The target is a DUF1491 family protein from Maritalea.

Target sequence: MSRLRSELWVAALVRRLNSVGDFCVVSRKGDKDAGQIWIEIDHLDGRHTLLAPAPANPDATEKEFIARVEAGDGQTVQSRLAKEVEYDPDFWVVSIETRKADLGLKIVSLN

Starting nanobody, numbered sequentially along the chain: QVQLQESGGGLVQPGGSLRLSCAASGTTIRNNVMGWYRQAPGKERELVASIIDEDNTRYAESVEGRFTISRDNVKNTLYLQMNSLKPEDTAMYYCRDYFYRSWGQGTQVTVSS

Predicted starting complex, target first:
Amino acid sequence: MSRLRSELWVAALVRRLNSVGDFCVVSRKGDKDAGQIWIEIDHLDGRHTLLAPAPANPDATEKEFIARVEAGDGQTVQSRLAKEVEYDPDFWVVSIETRKADLGLKIVSLN
Amino acid sequence: QVQLQESGGGLVQPGGSLRLSCAASGTTIRNNVMGWYRQAPGKERELVASIIDEDNTRYAESVEGRFTISRDNVKNTLYLQMNSLKPEDTAMYYCRDYFYRSWGQGTQVTVSS
């Protein structure tokens, strides 16, 4: 899974989350092979989370993410994503609305 | 500021065709997922078609085979080709940019004999 092409990884995530009743769509298309994958989550209570790819980990068996925004507002998430367009024209955004705490995503911490 | 402007609506007889356009400004739409929605009087707004890229399009069951979504990245414009129009296609049609969560003002399509 960690070596899966970006387009296929995104499609699998969208299918999985929608199959269990979460709202999940692609909102921005990146490079199909290696585009970075960013995930925005609306927790449906005013809180929003923005996940970016974690630094490369050669031991990882799955894609890893770091939180760039934790429990922030939607404007903060939108502003950070708009800024990323200036740095990287080829990243993906997957947009999720869910009350669930666990989406099966590997979120790591930076030290 | 992202702005979306629809055009191409009008009055058409059943079986006719129309092409809707959505000109975007303030952003390039090349990488953004885009869609067309419609809303008939007294009904909720519903998805008609969406496009990730030319190989990844999605249609409401009621329009599949009759409508085609496309875009022109040079003109920065989204299109909806509507063929074999039916009275039930009568609605206000809206363009949406999913990344910026933006809507156009809409263009009216009326299919009437």

All structures here are predicted, and every binding outcome is computed from them rather than measured.

Step 1 applies Y100L+R101E to CDR3 of the starting design, the initial baseline. Binder Y100 grazes target Q78, and binder R101 forms a salt bridge with target E40. The variant ranks far lower and is dropped. It has no reliable pose to inspect, but a glutamate facing E40 would turn attraction into repulsion. That is a plausible cause, although the loss of the tyrosine may also matter.

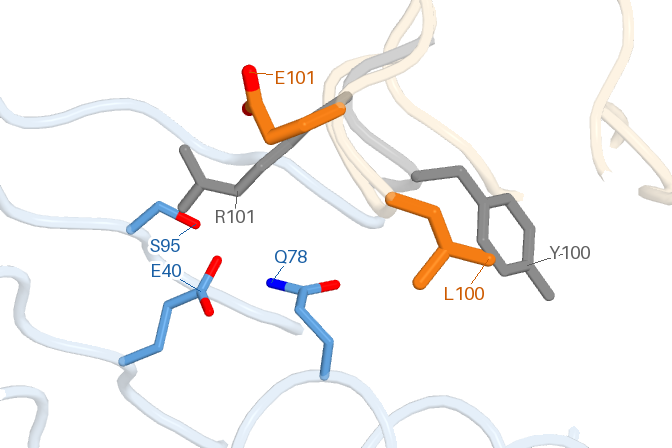
Y100L+R101E near target E40, Q78 and S95, with old side chains in gray, new ones in orange and target residues in blue. The close-ups each come from a single predicted structure, whose polar contacts are dashed; the text follows the consensus of the predictions, so the two can differ.

Step 2 tries N32R+V33L in CDR1. Binder N32 hydrogen-bonds to target R28, while binder V33 rests against target V26 and S27 and pairs its backbone with that of S27. The modelled interface deteriorates sharply, and neither mutation is kept. The binder cannot be placed with confidence. An arginine beside target R28 may be repelled, but its effect cannot be separated from the leucine's.

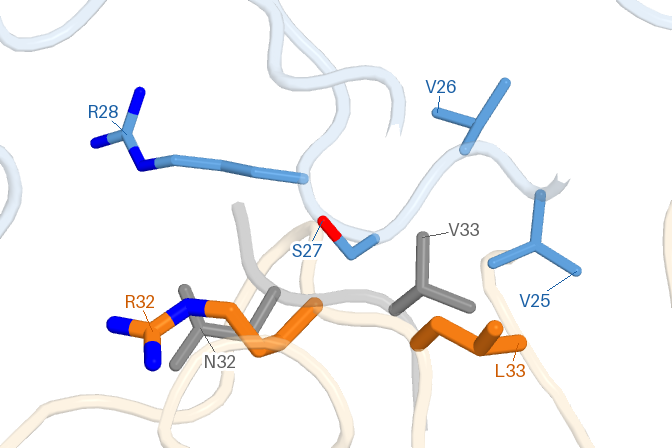
N32R+V33L beside target V25, V26, S27 and R28.

Step 3 is N31D+R101F. In CDR1, N31 lies against target R28 and hydrogen-bonds to the backbone of target K29, while binder R101 pairs with target E40. This design is expected to be a much weaker binder, so the baseline stands. No dependable pose emerges. Phenylalanine cannot form the salt bridge and aspartate lacks asparagine's side-chain hydrogen-bond donor, so either mutation could be responsible.

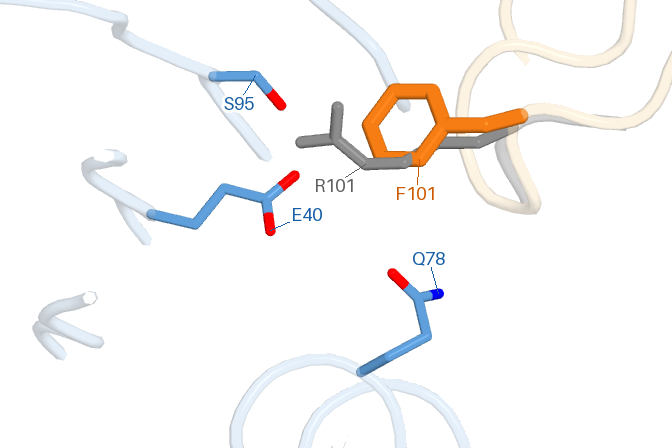
R101F near target E40, Q78 and S95, with the variant laid onto the earlier design's pose.

Step 4 combines N56L+Y98D. N56 in CDR2 only brushes target E7, whereas Y98 in CDR3 sits against target S27. The pair ranks far below the baseline and is discarded. Its placement is too uncertain to read contacts from. Trading an aromatic ring for a short, charged side chain probably costs packing against the target's strand, though N56L may contribute.

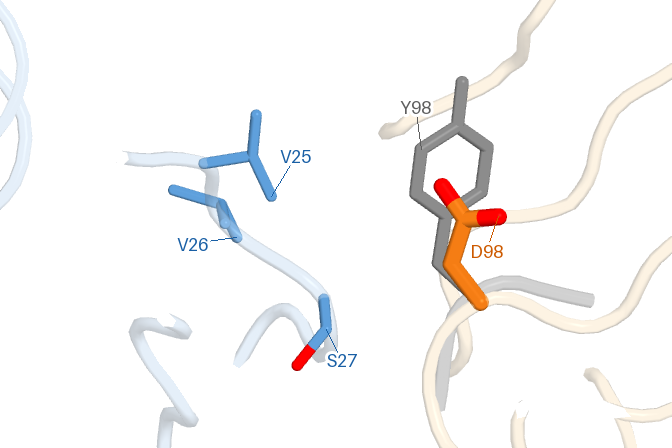
Y98D alongside target V25, V26 and S27.

Step 5 makes the single mutation V33M, at the CDR1 residue that touches target V26 and S27. The modelled interface improves, and this design becomes the baseline. M33 keeps those contacts and the backbone hydrogen bond to S27, and also reaches target V25. The long, flexible methionine seems to cover more of this strand than valine can. Binder D53 also no longer sits close to the like charge of target E7, which may help.

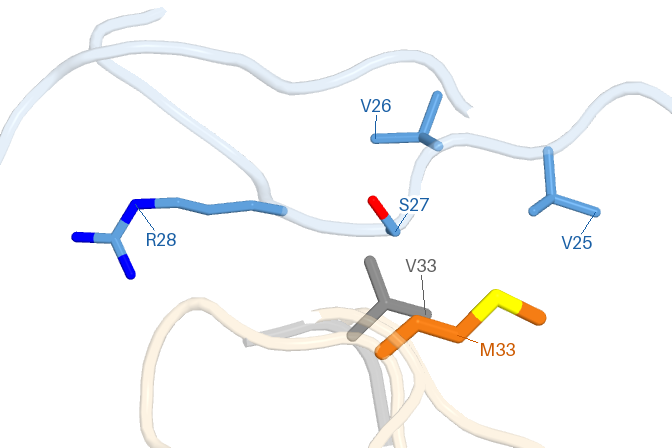
V33M against target V25, V26, S27 and R28.

Step 6 tests R101T, changing only the binder's salt-bridge partner for target E40. The result ranks lower, and arginine stays. T101 makes just a glancing contact with target Q78. Threonine is short and neutral, so the missing charge pair is the likely cost.

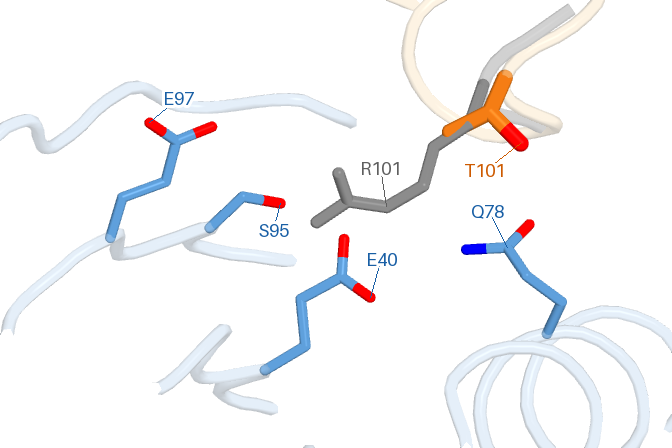
R101T with target E40, Q78, S95 and E97.

Step 7 introduces I52Y in CDR2, where isoleucine leans on target K29. A weaker binder is predicted, and the mutation is set aside. Y52 still touches K29 and adds target V26, so the contacts do not explain the decline. Touching more of the target does not by itself make a better design.

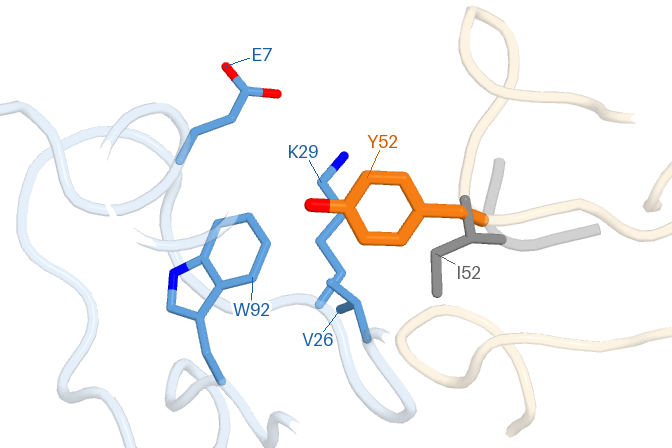
I52Y among target E7, V26, K29 and W92.

Step 8 pairs I52P+F99I. Binder I52 contacts target K29, and F99 in CDR3 nestles among target R28, L81, V85, F91 and V93. The ranking is essentially unchanged, and the baseline is retained. P52 has no consistent contact, I99 keeps only R28 and V93, and binder N31 loses a hydrogen bond to the K29 backbone. New contacts elsewhere may compensate: binder V2 and Y100 settle against target Q78, and binder R30 gains a backbone hydrogen bond with target R28.

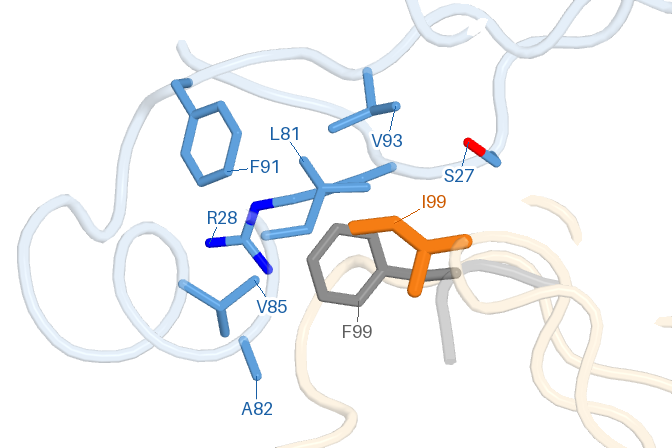
F99I amid target S27, R28, L81, A82, V85, F91 and V93.

Step 9 brings in N32D+R101E, replacing the binder's hydrogen-bond partner for target R28 and its salt-bridge partner for target E40. The modelled interface deteriorates severely, and both mutations are rejected. There is no trustworthy pose. Aspartate could in principle pair with R28, but it does not rescue this design. As in step 1, repulsion between binder E101 and target E40 is a reasonable but unisolated suspect.

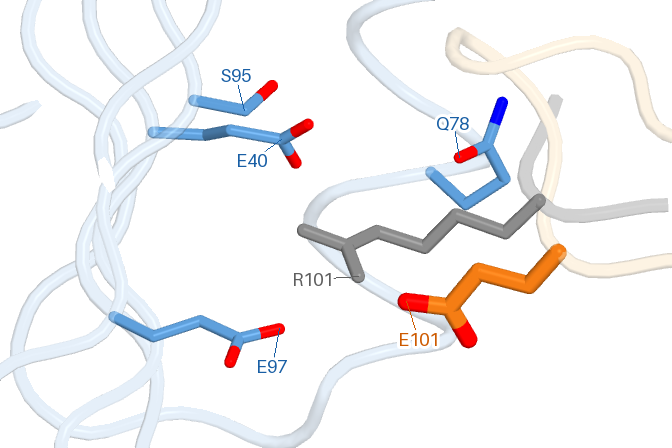
R101E near target E40, Q78, S95 and E97, with the variant superimposed on the earlier design's pose.

Step 10 is N31T+F99L. Binder N31 engages target R28 and the K29 backbone, while binder F99 occupies the largely hydrophobic patch around target L81, V85 and V93. The variant ranks about level with the baseline and is not adopted. T31 keeps the backbone pairing with K29 and hydrogen-bonds to R28, as binder N32 loses its own bond to that arginine. L99 touches target S27, R28 and V93 but no longer reaches the helix. A new salt bridge from binder R101 to target E97 may offset the lost packing.

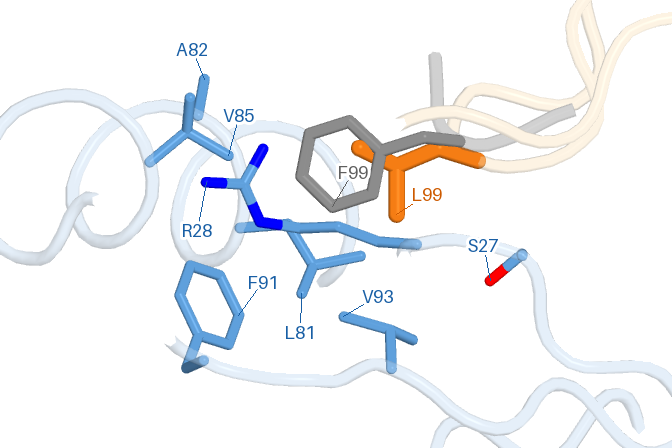
F99L surrounded by target S27, R28, L81, A82, V85, F91 and V93.

Step 11 makes Y100W+R101K in CDR3. In the baseline, binder Y100 lies on target A82 and binder R101 pairs with target E40. This variant is expected to be a stronger binder, and both mutations join V33M in the baseline. W100 spans A82 and V85 on the target helix and K101 preserves the salt bridge, although binder F99 gives up target F91. The larger ring plausibly covers the helix better, but the gain cannot be assigned to either mutation alone.

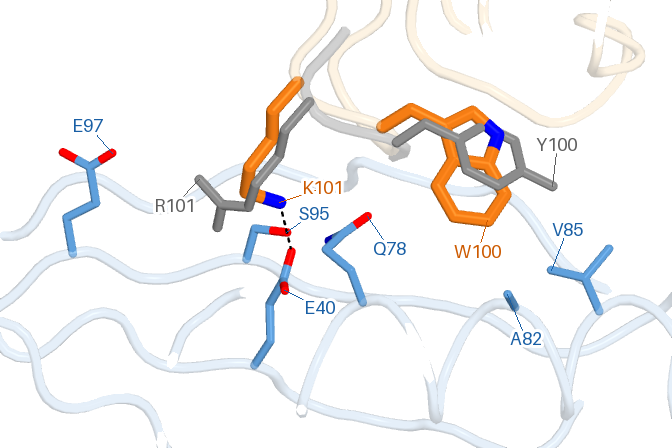
Y100W+R101K facing target E40, Q78, A82, V85, S95 and E97.

Step 12 tries N32L+D55E. Binder N32 now only skims target S27 and R28, and D55 in CDR2 has no persistent contact. The design ranks higher and becomes the baseline, with both mutations carried forward. L32 packs against target R28, while E55 still finds no steady partner. Binder N31 shifts its packing from target R28 to K29, and binder D53 stops packing against that lysine. Leucine may suit the aliphatic stretch of the arginine side chain, though an indirect effect of D55E cannot be excluded.

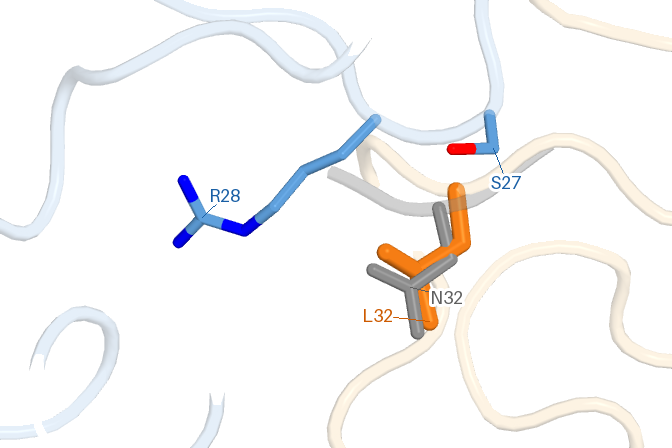
N32L next to target S27 and R28.

Step 13 adds a hydroxyl through F99Y. Binder F99 contacts target S27, R28, L81, V85 and V93 and has a backbone hydrogen bond to target Q78. The modelled interface deteriorates markedly, so phenylalanine remains. Y99 retains most of these neighbours and hydrogen-bonds to the L81 backbone, but loses the packing against L81 and the bond to Q78. The new hydrogen bond probably does not repay the cost of fitting a polar group into this mostly nonpolar site.

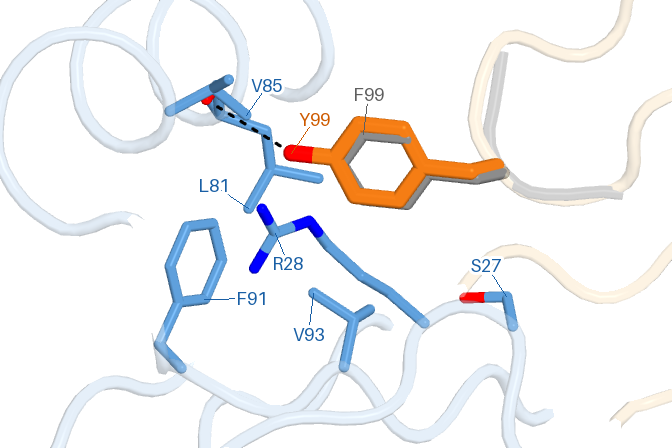
F99Y among target S27, R28, L81, V85, F91 and V93.

Step 14 combines N31K+W100F. Binder N31 rests against target K29 and hydrogen-bonds to its backbone, and binder W100 covers target A82 and V85. Predicted binding weakens, and the baseline holds. K31 keeps the backbone pairing, bonds to the backbone of target P89 and forms a salt bridge with target D90, but lies against the like charge of target R28. F100 reaches only A82. Repulsion, reduced coverage of the helix or both may outweigh the new polar contacts.

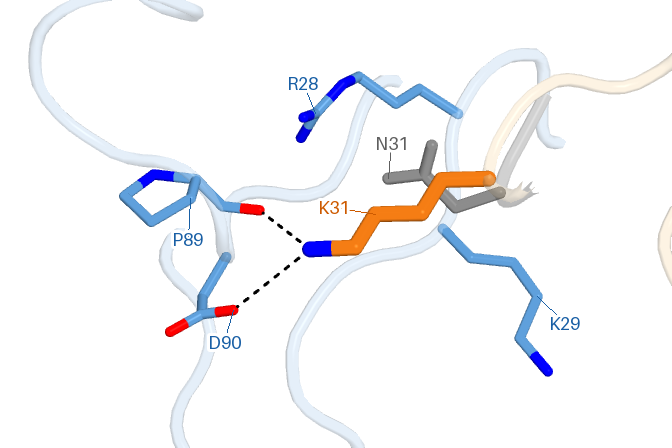
N31K with target R28, K29, P89 and D90.

Step 15 applies N31S+K101Y, altering the binder residues that engage target K29 and E40, respectively. The variant falls far down the ranking and is dropped. S31 retains only the backbone pairing with K29. Y101 touches target E40 and Q78 and hydrogen-bonds to E40, but carries no charge. Losing the salt bridge probably hurts, in line with step 6, and serine's sparser contacts may add to the cost.

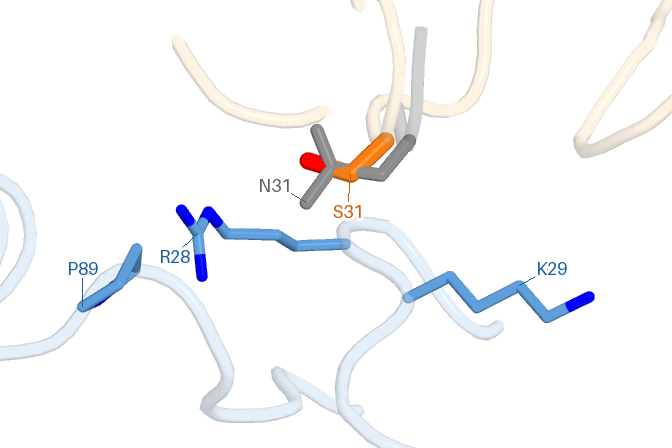
N31S beside target R28, K29 and P89.

Step 16 tests L32R alone, where the binder's leucine lies against target R28. The result is expected to be a much weaker binder, and leucine is kept. R32 still touches R28, which brings two positive charges together, and binder W100 loses its contact with target V85. Repulsion is the likely cause, consistent with step 2, and it may disturb the fit beyond CDR1.

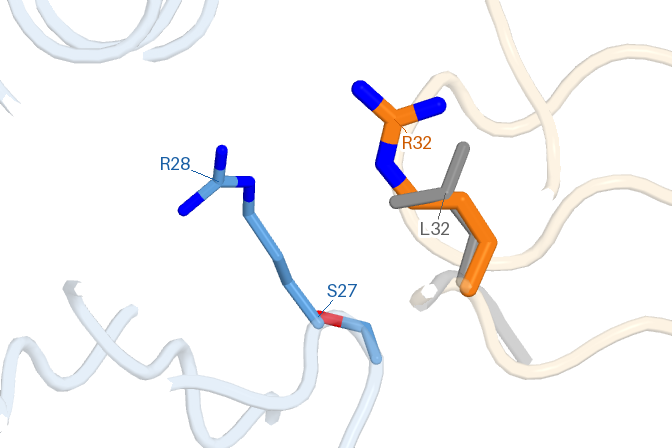
L32R alongside target S27 and R28.

The best design overall is the baseline from step 12. It carries N32L+V33M+D55E+Y100W+R101K, ranks far higher than the starting nanobody and has a confidently predicted interface.

Final sequence: QVQLQESGGGLVQPGGSLRLSCAASGTTIRNLMMGWYRQAPGKERELVASIIDEENTRYAESVEGRFTISRDNVKNTLYLQMNSLKPEDTAMYYCRDYFWKSWGQGTQVTVSS

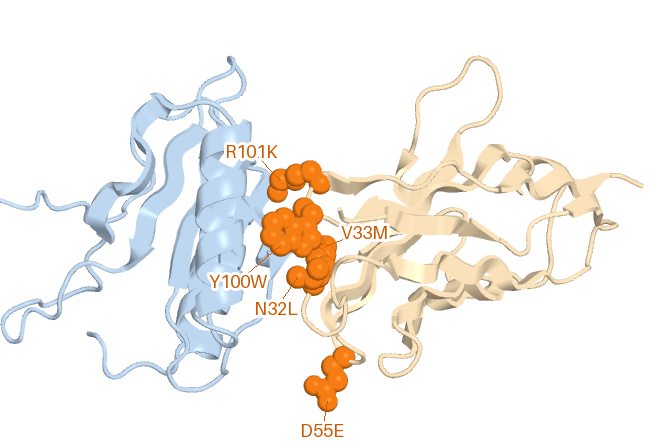
The whole final complex, with the target in pale blue, the binder in pale orange and side chains that differ from the start as orange spheres.

The predictions favor a binder whose CDR1 pairs backbone to backbone with target K29 and S27, through positions 31 and 33. Methionine at 33 extends the packing to target V25 and is the only gain isolated by a single mutation. Asparagine suits 31, and leucine at 32 fits against target R28. In CDR2, I52 rests on target K29 and D53 forms a salt bridge with it, while E55 has no evident role.

In CDR3, the predictions favor aromatic residues followed by a positive charge. Y98 meets target F23 in the final model, F99 fills the hydrophobic site between the target's strands and helix, and W100 covers target A82 and V85. Isoleucine and leucine at 99 are tolerated alongside other mutations but bring no gain. Position 101 is best served by lysine or arginine, paired with target E40.

The models argue against a neutral or acidic residue at binder position 101, arginine at 32, and tyrosine at 52 or 99. Aspartate at 98, lysine at 31 and smaller side chains at 100 also look unfavorable, though that evidence comes only from paired mutations.